# Fitting a minibinder to the helices of a YbaB/EbfC protein

The site on this YbaB/EbfC DNA-binding family protein from Pseudonocardiaceae is a long, mostly helical surface where hydrophobic side chains alternate with charged ones. A binder has to cover the nonpolar patches without stranding the charges beside them.

Target sequence: MIDPDPAKAAEDLDKWAAGLEQRAQRYRELQQRMDATNASAASPDGSVRVTVDSNGVPTDIALSDRTRGAEPAALSGQIMAALHSAQAKLRQQVQTLVAATVPADDEPARNLVAQYQQRFPHEVVEPDTGHEVHQEMRIGRVEDDVPPPPPPPSRPPRQAADGNDPDDGWEDRSFLR

Starting binder, 70 residues: SEEALIKRLREEIDVILAAAPPDQRDELKALAKHYIKAAKKASRDLGRIGERARRIKNQDSEFENRRNRV

This is the structural model for those sequences.
Amino acid sequence: MIDPDPAKAAEDLDKWAAGLEQRAQRYRELQQRMDATNASAASPDGSVRVTVDSNGVPTDIALSDRTRGAEPAALSGQIMAALHSAQAKLRQQVQTLVAATVPADDEPARNLVAQYQQRFPHEVVEPDTGHEVHQEMRIGRVEDDVPPPPPPPSRPPRQAADGNDPDDGWEDRSFLR
Amino acid sequence: SEEALIKRLREEIDVILAAAPPDQRDELKALAKHYIKAAKKASRDLGRIGERARRIKNQDSEFENRRNRV
């Protein structure tokens, strides 16, 4: 890998290090943009809005006055539909973000996108008439056996954690010093 | 894998430093330190991407288990 000639070896190491730093910077940028990513969607009748974080975990459920007097089963269905739509938007945002940040052949990033595709396979369903009240005919139908919602977050992400835990105290001890 | 690469890099650097003229050793040592730091940073950042992918994958497994058990 490295040429034993000291001058040429230094050149090769410098080129290699610059490439590694560039790759590391792209991953850091991806992580930062992932952490800032959320998605929000309205239910088909527009009465509910759900917001999810970058892991697809709901962080807000907003109910409008249109939910007054709604049957509980119908409301539950609207909440679930909004959740699934928000998660589908998140998946699309992740796909776009990865494509903008890292090369298309980056295997870890492709695997990340694949996991979001598998986890959130639902389609984005926008209120067709979300700027109008057009929900009266389609409400009231909720299926108890629809696919379950995404789980709660199993863990908060630790994307900033590298600096938190000094298990790599190797830098503190600098074996080169 | 990145850790193995870092270890091989250290071994090659030690050989190069031993063969280097004395007036070049400090400069090469500083470059080697930079290279090791870059490799560690890349390894950590790559690990975080994989960690996120595994977290999302594990949520999918939890969905499967909850559906079957409920």

All structures and binding outcomes here come from computational prediction, not from experiment. Each variant is built on the template, the best design so far, and compared with it.

## The middle and later turns of helix 2

R52F replaces a binder arginine that hydrogen-bonds to target Q31 and S54, packs against M34 and L112, and forms a salt bridge with D35. The binder is predicted to end up binding worse, and the template stays. No reliable pose emerges, but phenylalanine can supply neither the hydrogen bonds nor the charge, which probably explains the loss.

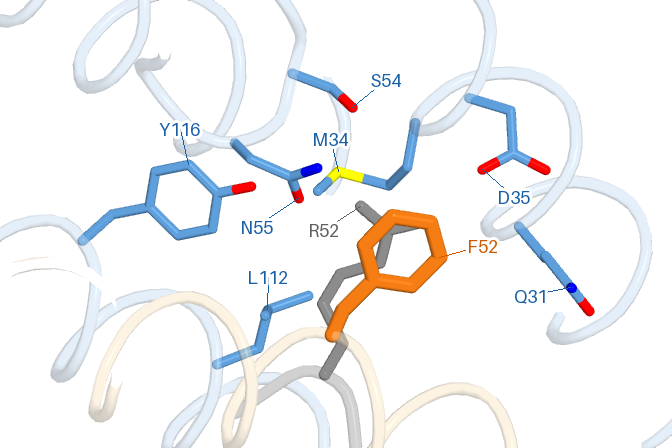
R52F near target Q31, M34, D35, S54 and L112, with the old side chain gray, the new one orange and target residues blue. Each close-up shows one of several predicted models, with close polar atoms joined by dashes; only those that persist from model to model count as bonds in the text.

R55K changes a binder residue that only grazes target N55. Swapped into the template, it leaves predicted binding about the same and is not kept. The pose is uncertain, though keeping the charge at a marginal contact plausibly changes little.

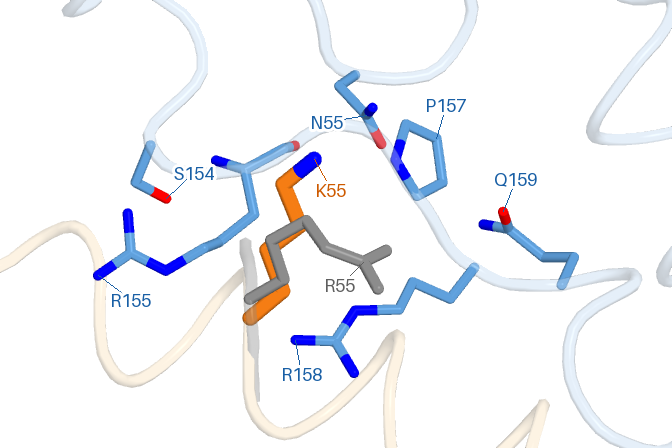
R55K laid onto the earlier pose, near target N55, R155 and P157.

A42Y enlarges a binder alanine that rests on target L20. Relative to the template, it makes the modelled interaction stronger, and the variant becomes the new template. The tyrosine lies against target L20, R23, A24 and Y27, so a ring probably fills space that a methyl group leaves open. The pose also shifts: binder A38 meets target E21, while binder I36 leaves target W170.

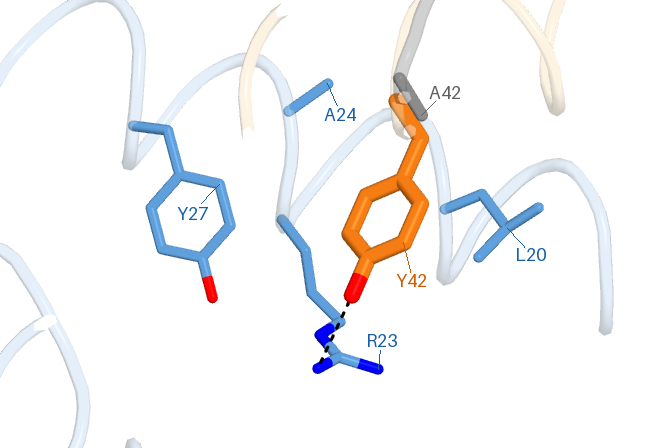
A42Y beside target L20, R23, A24 and Y27, with the old binder laid onto the new pose.

## The tail and helix 2 positions 45 and 56

N68L alters a binder tail residue with no steady target contact. Predicted binding afterwards appears unchanged, and the template stands. The leucine finds no partner either, although a shift in pose brings binder A32 and K40 against target F175 and W170, respectively.

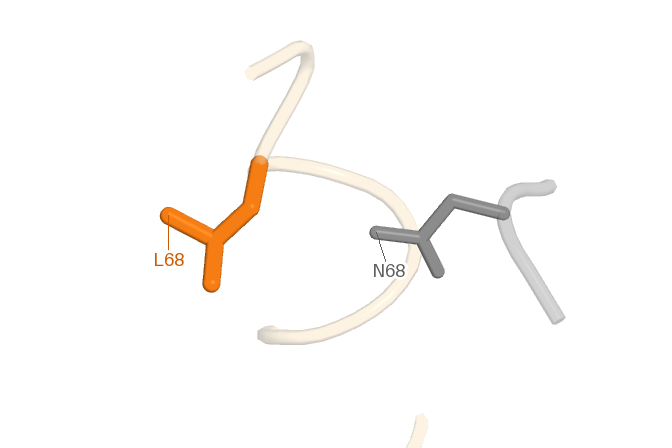
N68L, with the old binder laid onto the new pose and no target residue close enough to draw.

Next comes D45L/I56Y. Binder D45 touches target A24, and binder I56 sits among target N55, Q115, Y116 and R119. Predicted binding is greatly diminished, and the pair is dropped. No dependable pose is found. Tyrosine may crowd the space around position 56, or leucine may suit the neighbourhood of target R28 less well than an acid; the two effects cannot be separated.

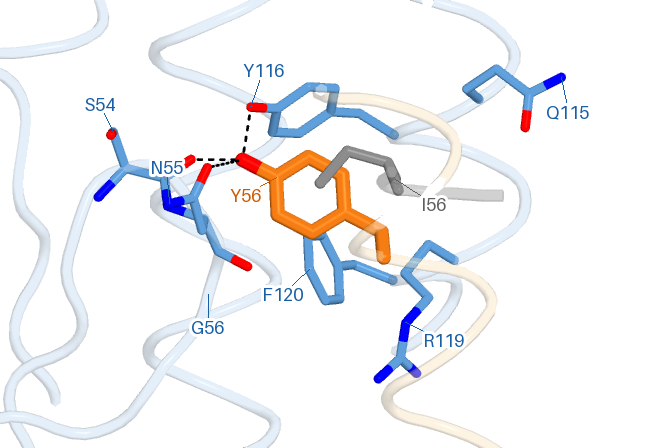
I56Y among target N55, Q115, Y116 and R119.

I56A shortens that same binder isoleucine, which packs on target N55, Q115, Y116 and R119. For this variant, predicted affinity declines sharply, so the template keeps I56. Again the pose is unresolved. Alanine is probably too small to fill the space between these side chains.

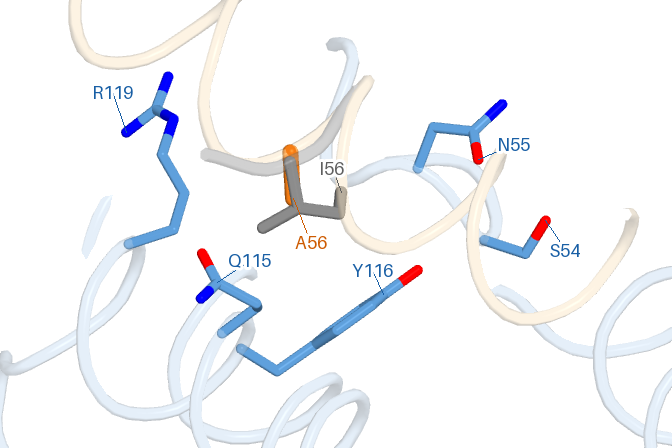
I56A near target N55, Q115, Y116 and R119.

## The ends and flanks of the helix 2 interface

In L31R/Q59G, binder L31 has no steady contact in the template, and binder Q59 leans on target R119. The binder ends up with far better predicted binding, and both substitutions enter the template. Binder R31 forms a salt bridge with target D14, whereas G59 hardly reaches R119. In the shifted pose, binder I16 and A20 meet target P6, binder Y35 hydrogen-bonds to the backbone of target A10, and binder Y42 leaves target A24. The new charge pair is an appealing explanation, but neither substitution is tested alone.

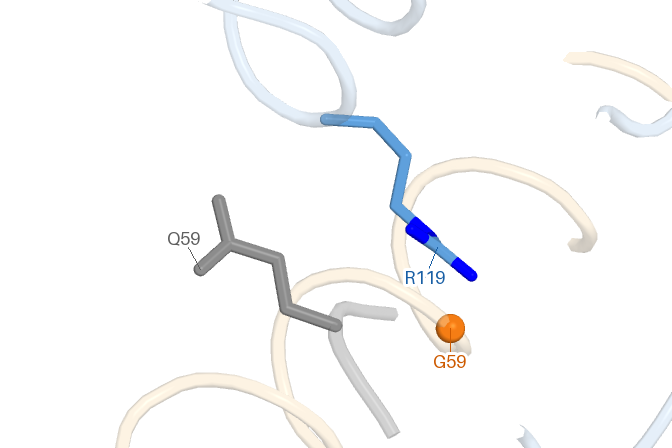
Q59G beside target R119, with the old binder laid onto the new pose.

R44A/R55T removes two binder arginines: R44 has no steady contact, and R55 brushes target N55. Swapped into the template, the pair impairs predicted binding and is discarded. Binder A44 still has no partner, and T55 only skims target N55 and R119. The pose moves, giving binder R52 a hydrogen bond to target N55 but pulling binder I16 and A20 off target P6. That lost packing may matter, though the local contacts do not explain the decline.

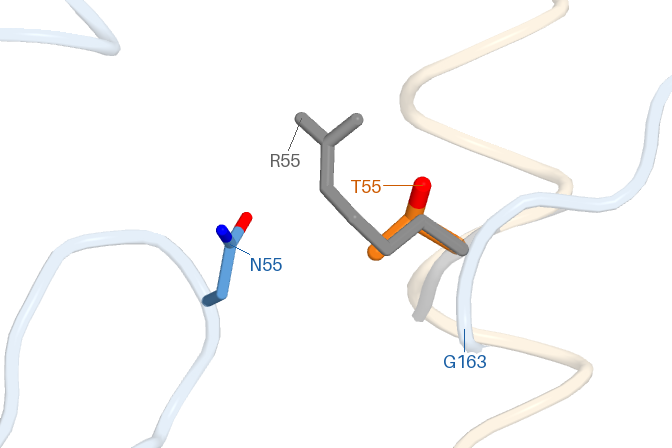
R55T near target N55 and G163, with the old binder laid onto the new pose.

L28Y/Y35W enlarges two binder side chains. L28 makes only glancing contact with target A10, while Y35 packs on target L13 and D14 and hydrogen-bonds to D14 and the A10 backbone. Relative to the template, the modelled interaction is stronger, and both are carried forward. Binder Y28 covers target P6, A7 and A10. Binder W35 spans target A10, L13, D14 and A17 and still hydrogen-bonds to D14. Broad rings plausibly suit this alanine-rich stretch, where short side chains leave room to lie close, though their separate shares are unknown. The pose adjusts, separating binder I16 from target L13 and binder A20 from target P6.

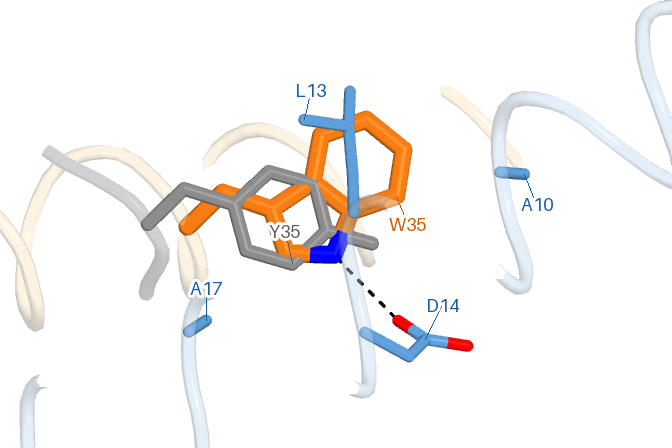
Y35W against target A10, L13, D14 and A17.

## Packing along helix 2, and the tail

In A38I/I56V, binder A38 touches target A17 and E21, while binder I56 packs on target N55, Q115, Y116 and R119 and makes a backbone hydrogen bond with R119. Predicted binding afterwards looks unchanged, and neither is adopted. Binder I38 keeps the same partners, and V56 holds Q115, Y116 and R119. As the pose shifts, binder R52 gains a hydrogen bond to target N55 and binder H34 loses one to target E21. Valine seems to retain enough branched bulk where alanine does not.

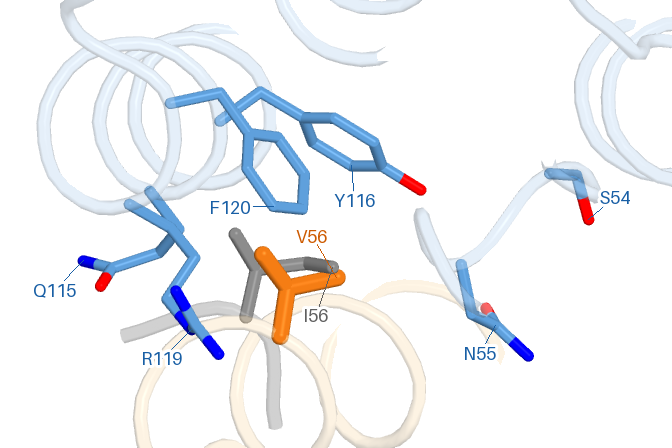
I56V among target N55, Q115, Y116 and R119.

K41D/N68L reverses the charge of binder K41, which rests on target A24, and changes the uncontacted tail residue N68. Modelled binding is essentially unaffected, so the template remains. Binder D41 only grazes A24 and forms no salt bridge with nearby target R28, while L68 stays free. The shifted pose also puts binder R44 near the like charge of target R28, which could offset any benefit from the acid.

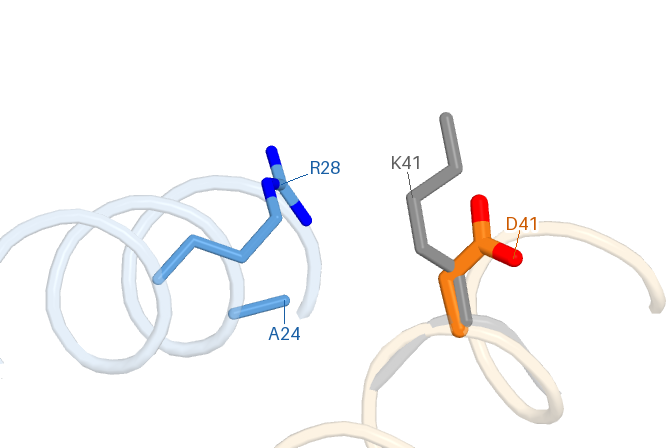
K41D near target A24 and R28.

N68L is then made alone on the current template, where binder N68 still lacks a steady contact. Predicted affinity holds steady, and the substitution is left out. The leucine gains no partner, consistent with a position outside the interface. The pose shifts and loses the salt bridge from binder D60 to target R119.

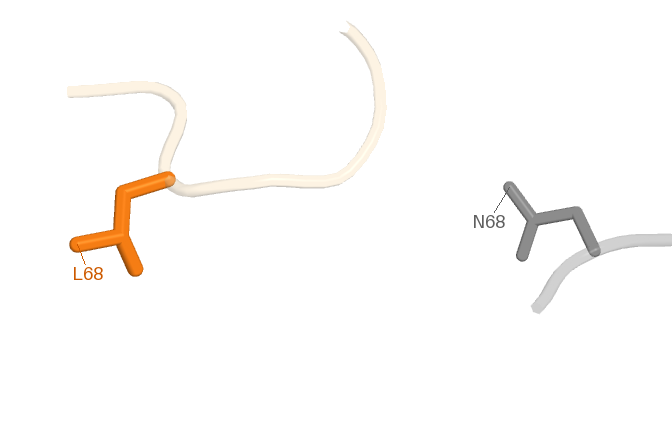
N68L on the later template, with the old binder laid onto the new pose and no target residue within drawing range.

## The central face of helix 2

Y42H replaces the binder ring that covers target L20, R23 and Y27. The binder is expected to end up binding about as well as before, and Y42 stays. In a shifted pose, histidine packs only on L20. This suggests that a ring against L20 matters more than the full reach of tyrosine.

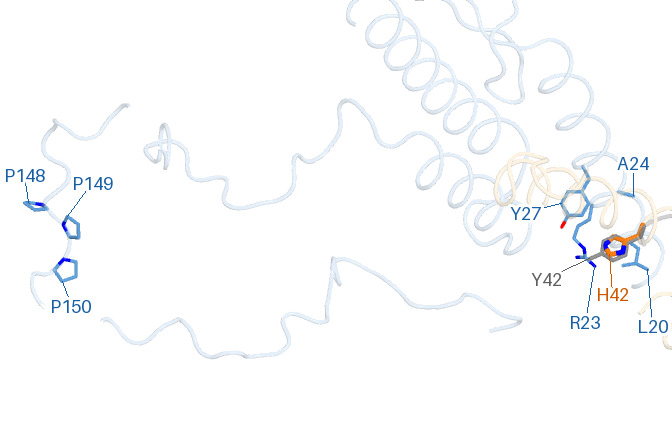
Y42H beside target L20, R23, A24 and Y27.

In I49V/D60L, binder I49 packs on target Y27, L30, Q31 and P108, and binder D60 forms a salt bridge with target R119. Swapped in, the pair does not appreciably alter predicted binding and is not retained. With the pose shifted, binder V49 trades target L30 for L112, and L60 makes little contact with R119. The hydrophobic patch apparently accepts either branched residue, and the salt bridge seems dispensable.

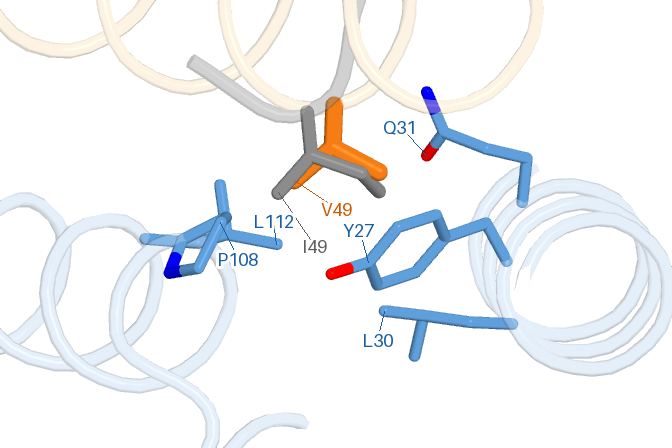
I49V among target Y27, L30, Q31, P108 and L112.

A38I alone enlarges the binder alanine against target A17 and E21. Relative to the template, the computed interaction is neither stronger nor weaker, so alanine stays. Isoleucine reaches no new partner, which may be why its bulk brings no gain. The pose shifts, breaking the links from binder H34 to target E21 and from binder D60 to target R119.

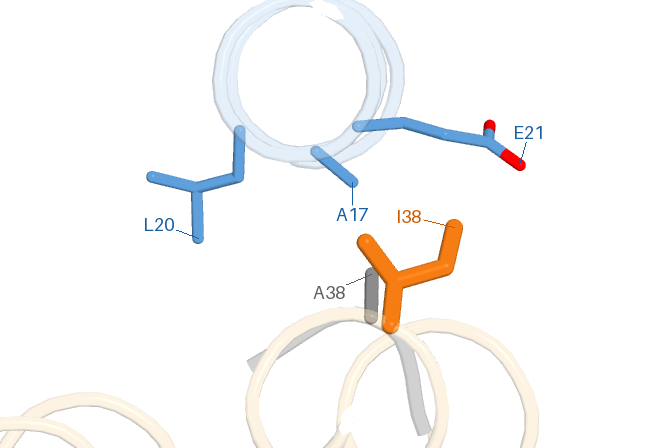
A38I near target A17, L20 and E21.

## What the target wants from a binder

The best design carries L28Y/L31R/Y35W/A42Y/Q59G. It is predicted to bind far better than the start, with a confidently modelled interface.

Final binder: SEEALIKRLREEIDVILAAAPPDQRDEYKARAKHWIKAAKKYSRDLGRIGERARRIKNGDSEFENRRNRV

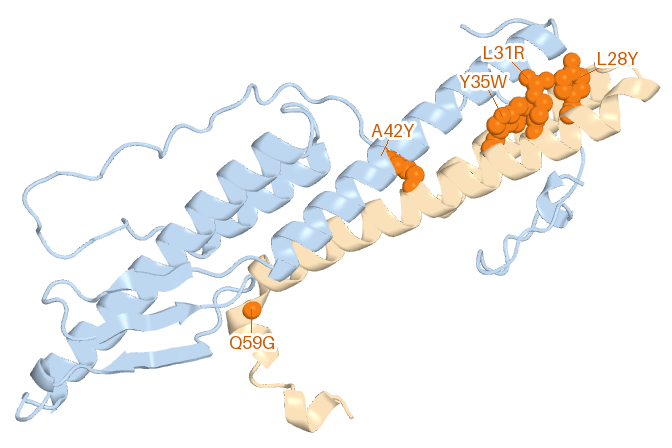
The final complex, with the target pale blue, the binder pale orange and side chains that differ from the start as orange spheres.

The predictions favor a long binder helix that alternates packing with matched charges. At one end, they favor large aromatics at binder positions 28 and 35, over the target surface from P6 to A17, and an arginine at 31 facing target D14. These arrive in paired substitutions, the arginine together with G59, so individual credit is uncertain. In the middle, they favor a ring at binder 42 against target L20. Further along, the modelled interface rests on branched hydrophobic residues at binder 49 and 56, and on an arginine at 52 that joins packing with polar bonds to target Q31, D35 and S54.

The predictions argue against phenylalanine at binder 52, alanine at 56, and the pairs D45L/I56Y and R44A/R55T. The substitutions tried at binder 38, 41, 60 and 68 bring no predicted gain, so added bulk or charge looks most promising where it reaches a new partner on the target.